Scientist: A tyrosine followed by two glycines marks a strand at this site on the target, a CHC2 zinc finger domain-containing protein from Echinicola, or possibly one domain of it. The binder is a nanobody, numbered sequentially along its chain.

Target: MNIKQASELSIIGFLEKLGIKPSKISGDSYFYHSPYRKENTPSFKVSASKNLWIDFGDNNYGGKVLDLVMKLKPGISVSDALHYIEDITGNSFSFHPQEPMEKEQDPK

Starting nanobody: QVQLQESGGGLVQAGGSLRLSCVASGRTNTLFRDVWFRQAPGKERKFVAAIEGYSIDYAESVKGRFTISRDNAKNTVHLQMNSLKPEDTAVYYCHSKDLFTDEEYWGKGTQVTVSS

Co-folded model of the target and the binder:
């Protein structure tokens, strides 16, 4: 996976694969409690159509999936972040995404 | 209310280097696509390089010679221009688009002149 491919990934879809659900959905806006800091108010907003997030509780910092991973894993290199994204999404061999989905659908 | 100011232009001999800077004031977020364009006299403005978060794009004519970077702490975008050619002579403009509001901003430009 390269940076361009990572920039096209759905933020909402990525958060869903991490098991992170929105607190509120209002039209195009998906509101979350911040995935990378503790807060009582859902100040993390994702625009579905723009595929951008902004954290109003963190000086309006924002970005796309790669920017989010860099916040989730402080100090991670871009290369390691891309590898992590591939592992979560199966995108390095995205045509054969077997491990997480098969375990949840098959064995008990 | 975002204002962009370029600096670092000047006269340089072919094969030389220059580093352009674009300082933004009035930004209240980090959701910007920043672009360098250039315009030679009598020609249309042409794309040079763009940075949007970790995504970087270059015009084919500058790949391997120019490097775009951004310092979010200083609200500054840089264009490191190496192996300069006379064809690189132009006014260089920084452009910024707020990705959340879609508002666009232009700098005044800085002249780069590459002599043979």
């Amino acid at each position: 996976m390269n940076i361009k491919q990572a920039s096209e990934l759905s933020i909402i879809g990525f958060l869903e694969k991490l098991g992170i659900k929105p607190s509120k959905i209002s039209g195009d806006s998906y509101f979350y409690h911040s995935p990378y800091r503790k807060e009582n108010t859902p100040s993390f907003k994702v625009s579905a159509s723009k595929n951008l997030w902004i954290d109003f509780g963190d000086n309006n910092y924002g970005g796309k999936v790669l920017d989010l991973v860099m916040k989730l894993k402080p100090g991670i290199s871009v290369s390691d972040a891309l590898h992590y994204i591939e592992d979560i999404t199966g995108n390095s061999f995205s045509f054969h995404p077997q491990e997480p989905m098969e375990k949840e659908q098959d064995p008990k | 209310q975002v204002q962009l100011q370029e600096s670092g232009g000047g006269l340089v001999q072919a094969g030389g280097s220059l580093r352009l800077s674009c300082v933004a004031s009035g930004r209240t977020n980090t959701l910007f696509r920043d672009v360098w364009f250039r315009q030679a006299p009598g020609k249309e403005r042409k794309f040079v390089a763009a940075i949007e978060g970790y995504s970087i794009d270059y015009a084919e004519s500058v790949k391997g010679r120019f490097t775009i970077s951004r310092d979010n702490a200083k609200n500054t975008v840089h264009l490191q221009m190496n192996s300069l050619k006379p064809e690189d002579t132009a006014v260089y403009y920084c452009h910024s688009k707020d990705l959340f509001t879609d508002e666009e901003y232009w700098g005044k430009g800085t002249q780069v002149t590459v002599s043979s």

What happens with T30N, in the binder's CDR1?

Colleague: All structures and binding effects here come from calculation, not experiment. T30N is predicted to bind better and becomes the baseline. Threonine and asparagine both rest against that target tyrosine, Y61, and hydrogen-bond to the backbone of target G62. Asparagine may reach the backbone more comfortably, but the contacts alone don't explain the gain.

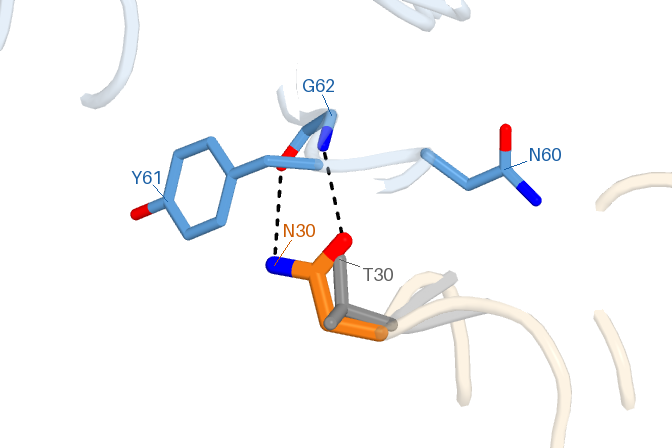
T30N near target N60, Y61 and G62, with the old binder overlaid on the new pose, the old side chain gray, the new one orange and target residues blue. The close-ups each come from a single predicted structure, whose polar contacts are dashed; only those that persist from model to model count as bonds in the text.

Scientist: And L31I, next door in CDR1?

Colleague: Predicted binding is unchanged, so leucine stays. It lies against target I54 and G62, and isoleucine keeps those contacts while also reaching L52. Either branched hydrocarbon seems able to cover this patch.

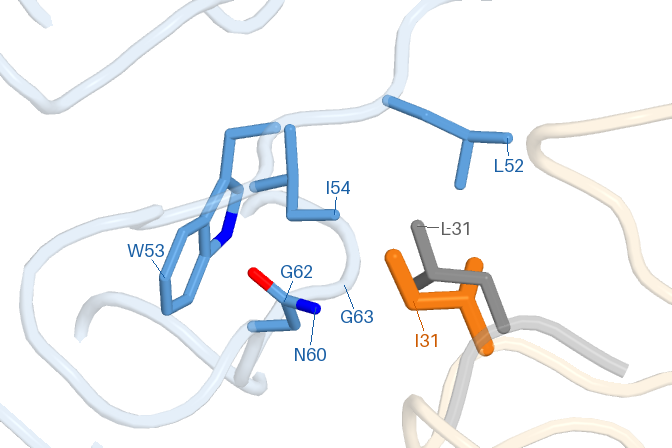
L31I beside target L52, I54 and G62.

Scientist: What about a polar side chain there, L31N?

Colleague: That is strongly disfavored by the calculation. Asparagine still touches target G62 and hydrogen-bonds to the N60 backbone, but it leaves I54, and binder T28 loses its backbone hydrogen bond to N60. The new polar contact apparently cannot make up for those losses.

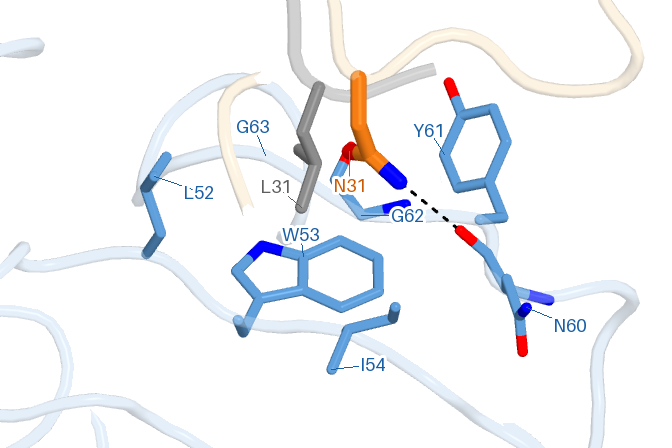
L31N beside target I54, N60 and G62.

Scientist: How does F100E fare, in CDR3?

Colleague: Predicted binding stays about level, and the baseline stands. Phenylalanine sits against target L52 and I54, whereas glutamate forms a salt bridge with K45. With lysines beside the hydrophobic patch, the two kinds of contact may be a roughly even trade.

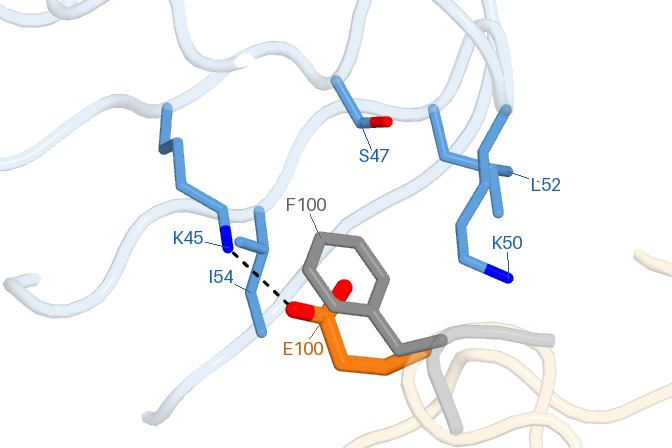
F100E near target K45, L52 and I54.

Scientist: And D102G, further along CDR3?

Colleague: It is expected neither to help nor to hurt, so aspartate remains. Its salt bridge to K50, in a target loop, disappears, and glycine makes no lasting contact. The pair probably contributes little, as is common for salt bridges exposed to water.

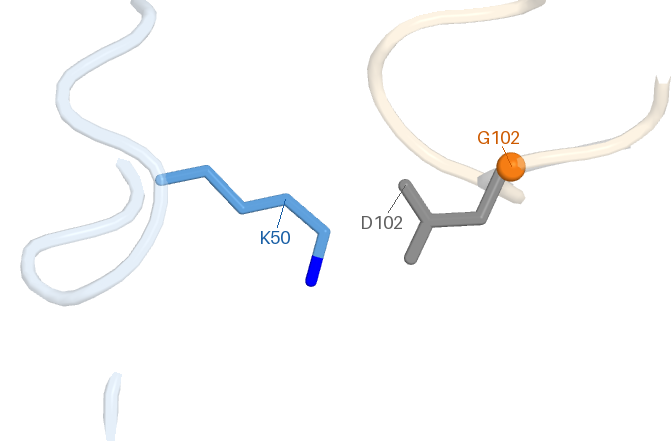
D102G near target K50.

Scientist: What does Y54S do in CDR2?

Colleague: It is expected to reduce affinity and is dropped. The tyrosine nestles against I3, L66, D67, M70 and V78, a largely hydrophobic surface on the target's helices. Serine keeps L66 and hydrogen-bonds to D67, but loses the rest. The pose shifts too, with binder F100 leaving target I54 and gaining a backbone hydrogen bond to K50. I infer that the large ring helps seat the nanobody.

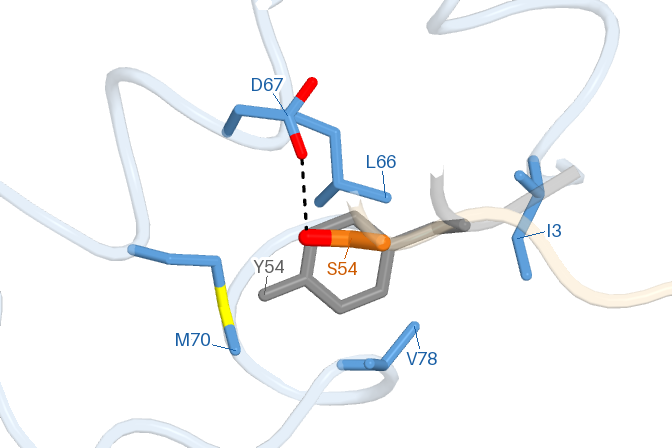
Y54S among target I3, L66, D67, M70 and V78.

Scientist: Back in CDR1, what about N29G?

Colleague: The mutant is predicted to bind worse, so asparagine stays. It only grazes target I54 and N60. Glycine makes a backbone hydrogen bond to the backbone of target N59, while binder T28 loses its bond to N60. Glycine's flexibility may let the loop settle into a less useful shape.

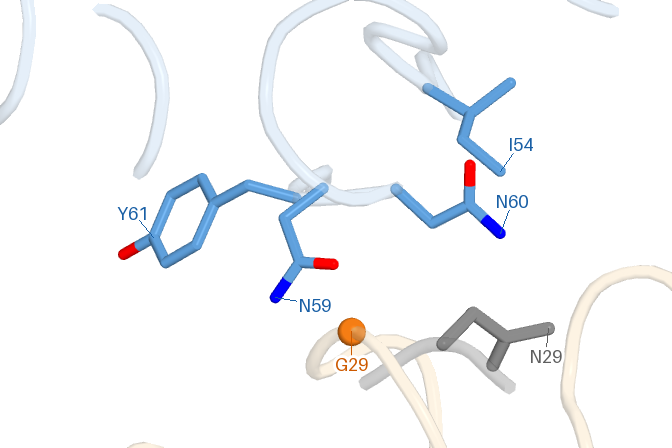
N29G near target I54, N59 and N60.

Scientist: And N30W?

Colleague: Predicted binding is greatly reduced, and the mutation is discarded. Tryptophan still leans on target Y61, but the hydrogen bond to the G62 backbone is gone. Threonine and asparagine both make that bond, which suggests this spot needs a compact polar group more than a large ring.

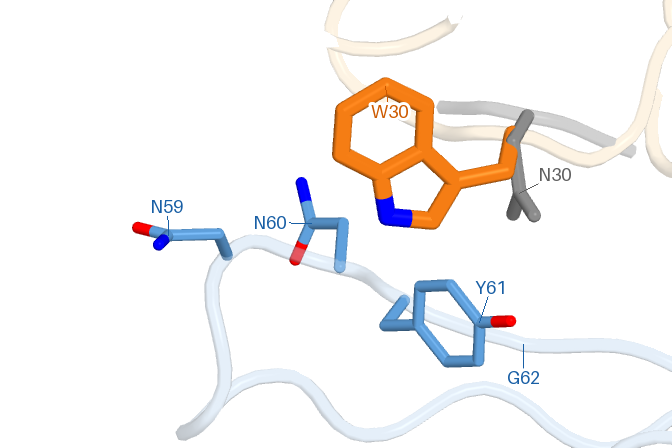
N30W beside target Y61 and G62.

Scientist: What comes of E52Q, in CDR2?

Colleague: Little change in affinity is expected, and glutamate is retained. It forms a salt bridge with target K64, which the similarly sized but neutral glutamine merely brushes. In this baseline, that charge pair seems dispensable.

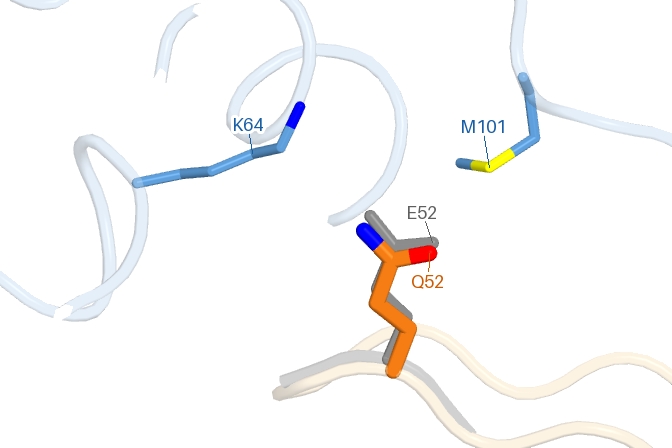
E52Q near target K64 and M101.

Scientist: How about F100Y?

Colleague: The calculation neither favors nor disfavors it, so the baseline holds. Tyrosine keeps phenylalanine's contact with target I54, exchanges L52 for F56, and hydrogen-bonds to K45. The added hydroxyl finds a partner with no evident net benefit.

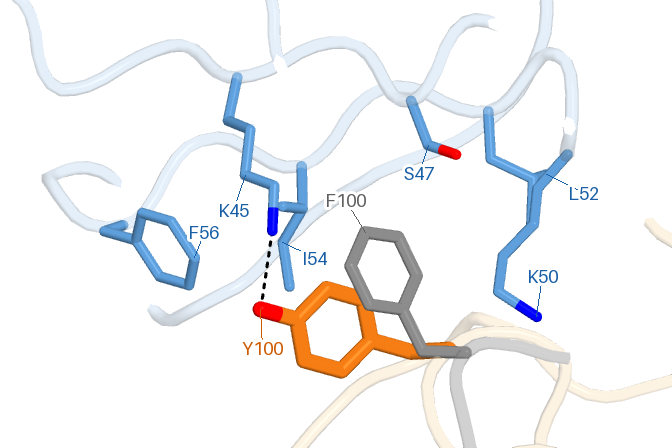
F100Y near target K45, L52, I54 and F56.

Scientist: And F100L?

Colleague: This mutation is favored by the calculation and joins T30N in the baseline. Where phenylalanine lies against target L52 and I54, leucine only skims K50 and L52. The contacts don't account for the improvement, though they suggest that close aromatic packing is unnecessary here.

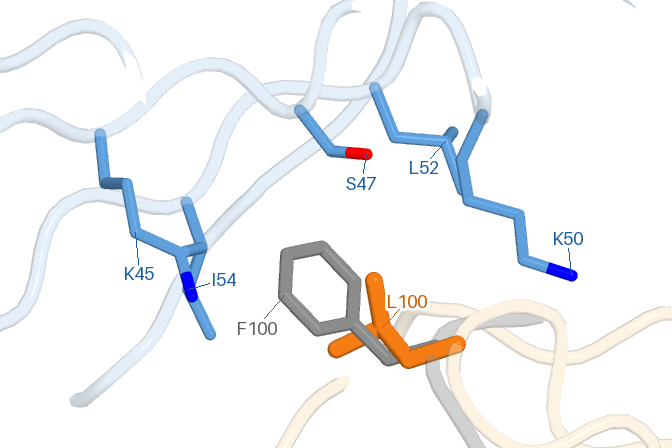
F100L near target K50, L52 and I54.

Scientist: What happens with N29I?

Colleague: It is expected to hurt badly and is not kept. In this baseline asparagine rests against target N60, while isoleucine has no persistent target contact. Isoleucine branches close to the backbone and may not suit the loop's shape. Together with the glycine mutant, that hints at a structural role for this position.

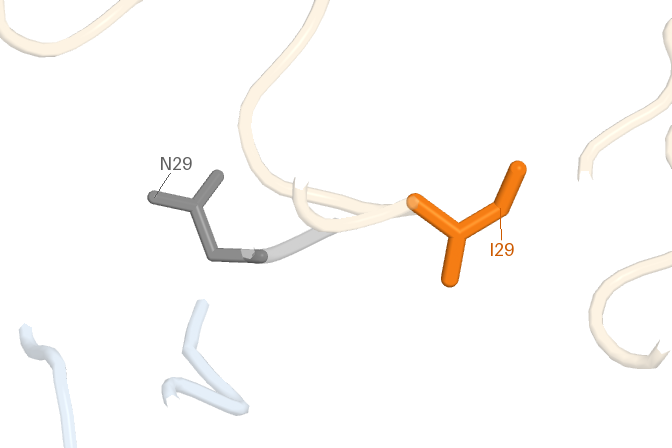
N29I with the old binder overlaid on the new pose and no target residue near enough to draw.

Scientist: What about A59I, at the far end of CDR2?

Colleague: Predicted binding is essentially unchanged, and alanine stays. Neither side chain makes sustained contact with the target, so the added hydrocarbon presumably has nothing to bury itself against.

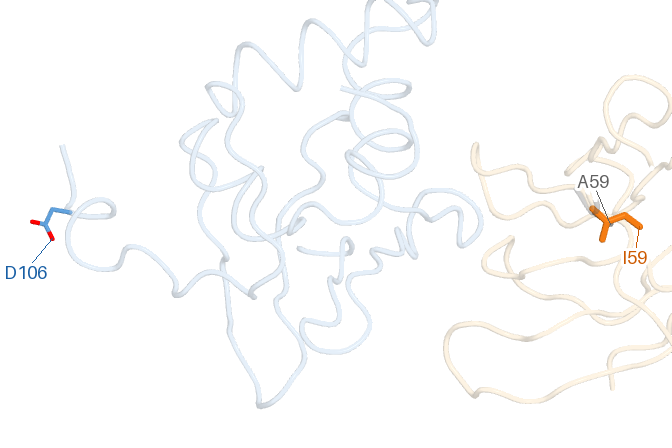
A59I with target D106.

Scientist: And D102E?

Colleague: The mutant is predicted to bind about as well as the baseline, which keeps aspartate. The longer glutamate preserves the salt bridge to target K50. Since glycine is tolerated too, neither reach nor charge appears to matter much here.

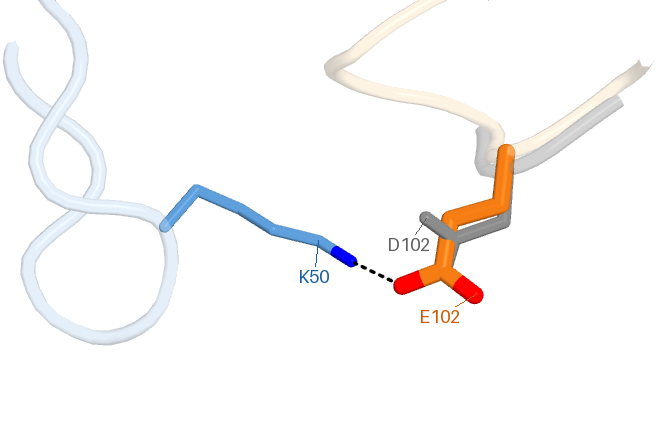
D102E near target K50.

Scientist: How does S55E fare, in CDR2?

Colleague: It is expected to enhance affinity and enters the baseline alongside T30N and F100L. Serine makes only glancing contact with target I3 and S7. Glutamate lies against S7 and forms salt bridges with K64 and K108, the last residue of the target's tail. The pose shifts, and binder R33 gains a salt bridge with target D106, while also pressing against the like-charged K108. An acid between the lysines plausibly helps draw in the tail, though its own contribution can't be separated from the rearrangement.

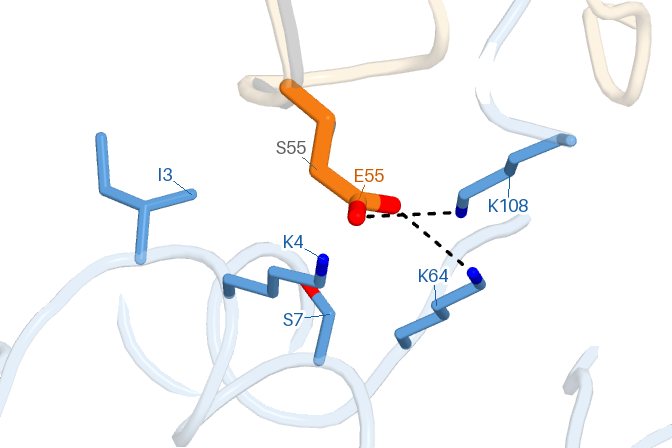
S55E near target I3, S7, K64 and K108.

Scientist: What does N29D do?

Colleague: It leaves predicted binding about where it is, so asparagine remains. Both residues sit against target I54 and N60, and in the mutant binder E55 also gains a hydrogen bond to target S7. Aspartate closely matches asparagine's shape, unlike glycine or isoleucine, so a short polar side chain seems to matter more than its charge.

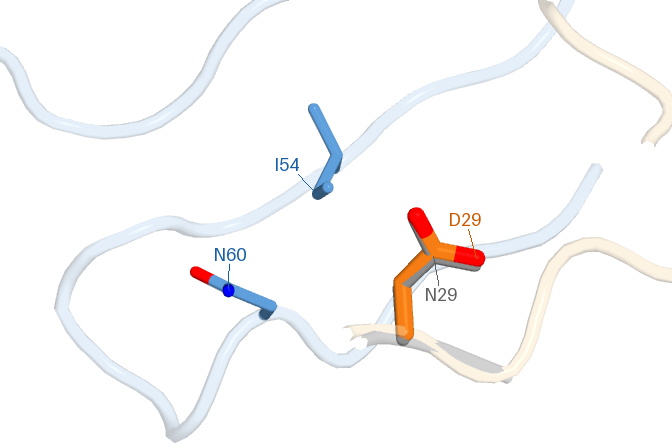
N29D beside target I54 and N60.

Scientist: And L31G?

Colleague: The mutant is predicted to bind much worse, and leucine stays. Its contacts with target I54 and G62 vanish, with nothing to replace them. Leucine and isoleucine both cover I54, while asparagine and glycine do not, which points to that hydrophobic contact as an anchor.

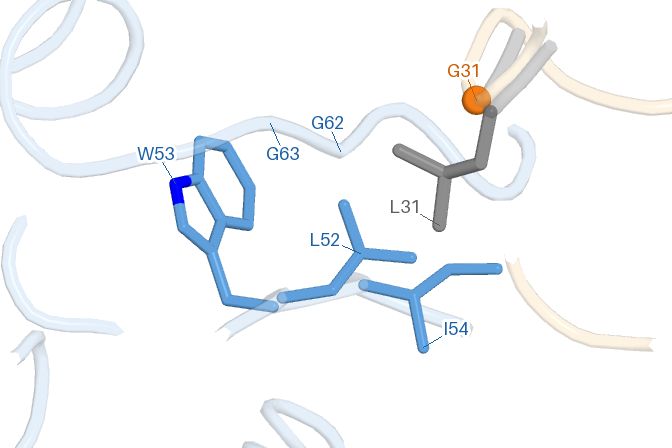
L31G near target L52, I54 and G62.

Scientist: What about L100T?

Colleague: It is expected to make little difference, so the baseline is kept. Leucine now rests on target L52, whereas threonine only brushes K50, and binder N29 loses contact with target I54. Threonine matching leucine suggests that packing on L52 is not what sets leucine apart from phenylalanine.

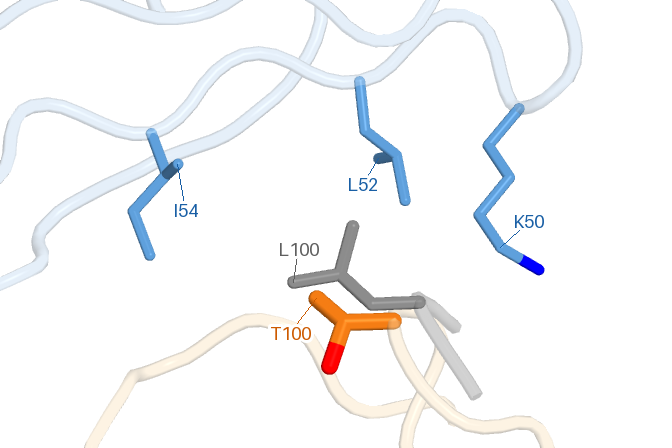
L100T near target K50, L52 and I54.

Scientist: Which design comes out best overall?

Colleague: The one carrying T30N, F100L and S55E. It is predicted to bind far better than the starting nanobody, and its interface is modelled with confidence.

Final nanobody: QVQLQESGGGLVQAGGSLRLSCVASGRTNNLFRDVWFRQAPGKERKFVAAIEGYEIDYAESVKGRFTISRDNAKNTVHLQMNSLKPEDTAVYYCHSKDLLTDEEYWGKGTQVTVSS

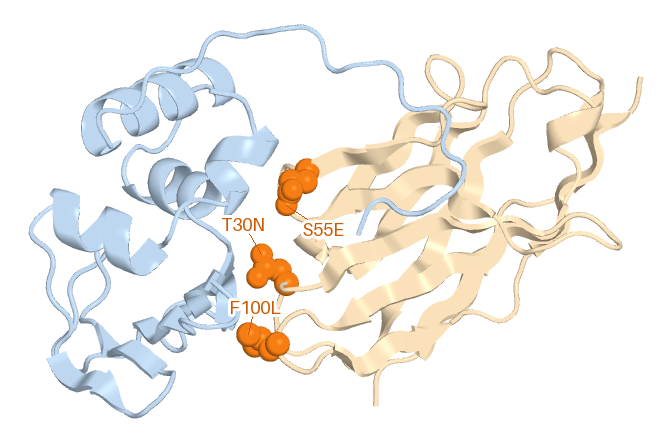
The final complex, with the target pale blue, the binder pale orange and the side chains that differ from the start shown as orange spheres.

Scientist: So what does this target want from a binder?

Colleague: The predictions favor a CDR1 fitted closely to the target's strands at I54 and N60 through G62. That means asparagine or aspartate at binder position 29, a compact hydrogen-bonding residue at 30, preferably asparagine, and leucine or isoleucine at 31.

In CDR2, they favor tyrosine at 54 against the hydrophobic helical surface, and glutamate at 55 to meet target K64 and K108. Binder R33, F47, D57 and S61 also contact the target's tail in the final model, though no mutation probes them. CDR3 is more forgiving, with leucine or threonine preferred at 100. The salt bridges from binder positions 52 and 102 look optional in the baselines where they are changed.

The calculations argue against glycine or isoleucine at 29, a bulky ring at 30, loss of the hydrophobic side chain at 31, and shrinking 54 to serine. At 31 and 54, new hydrogen bonds are not predicted to compensate for lost hydrophobic packing.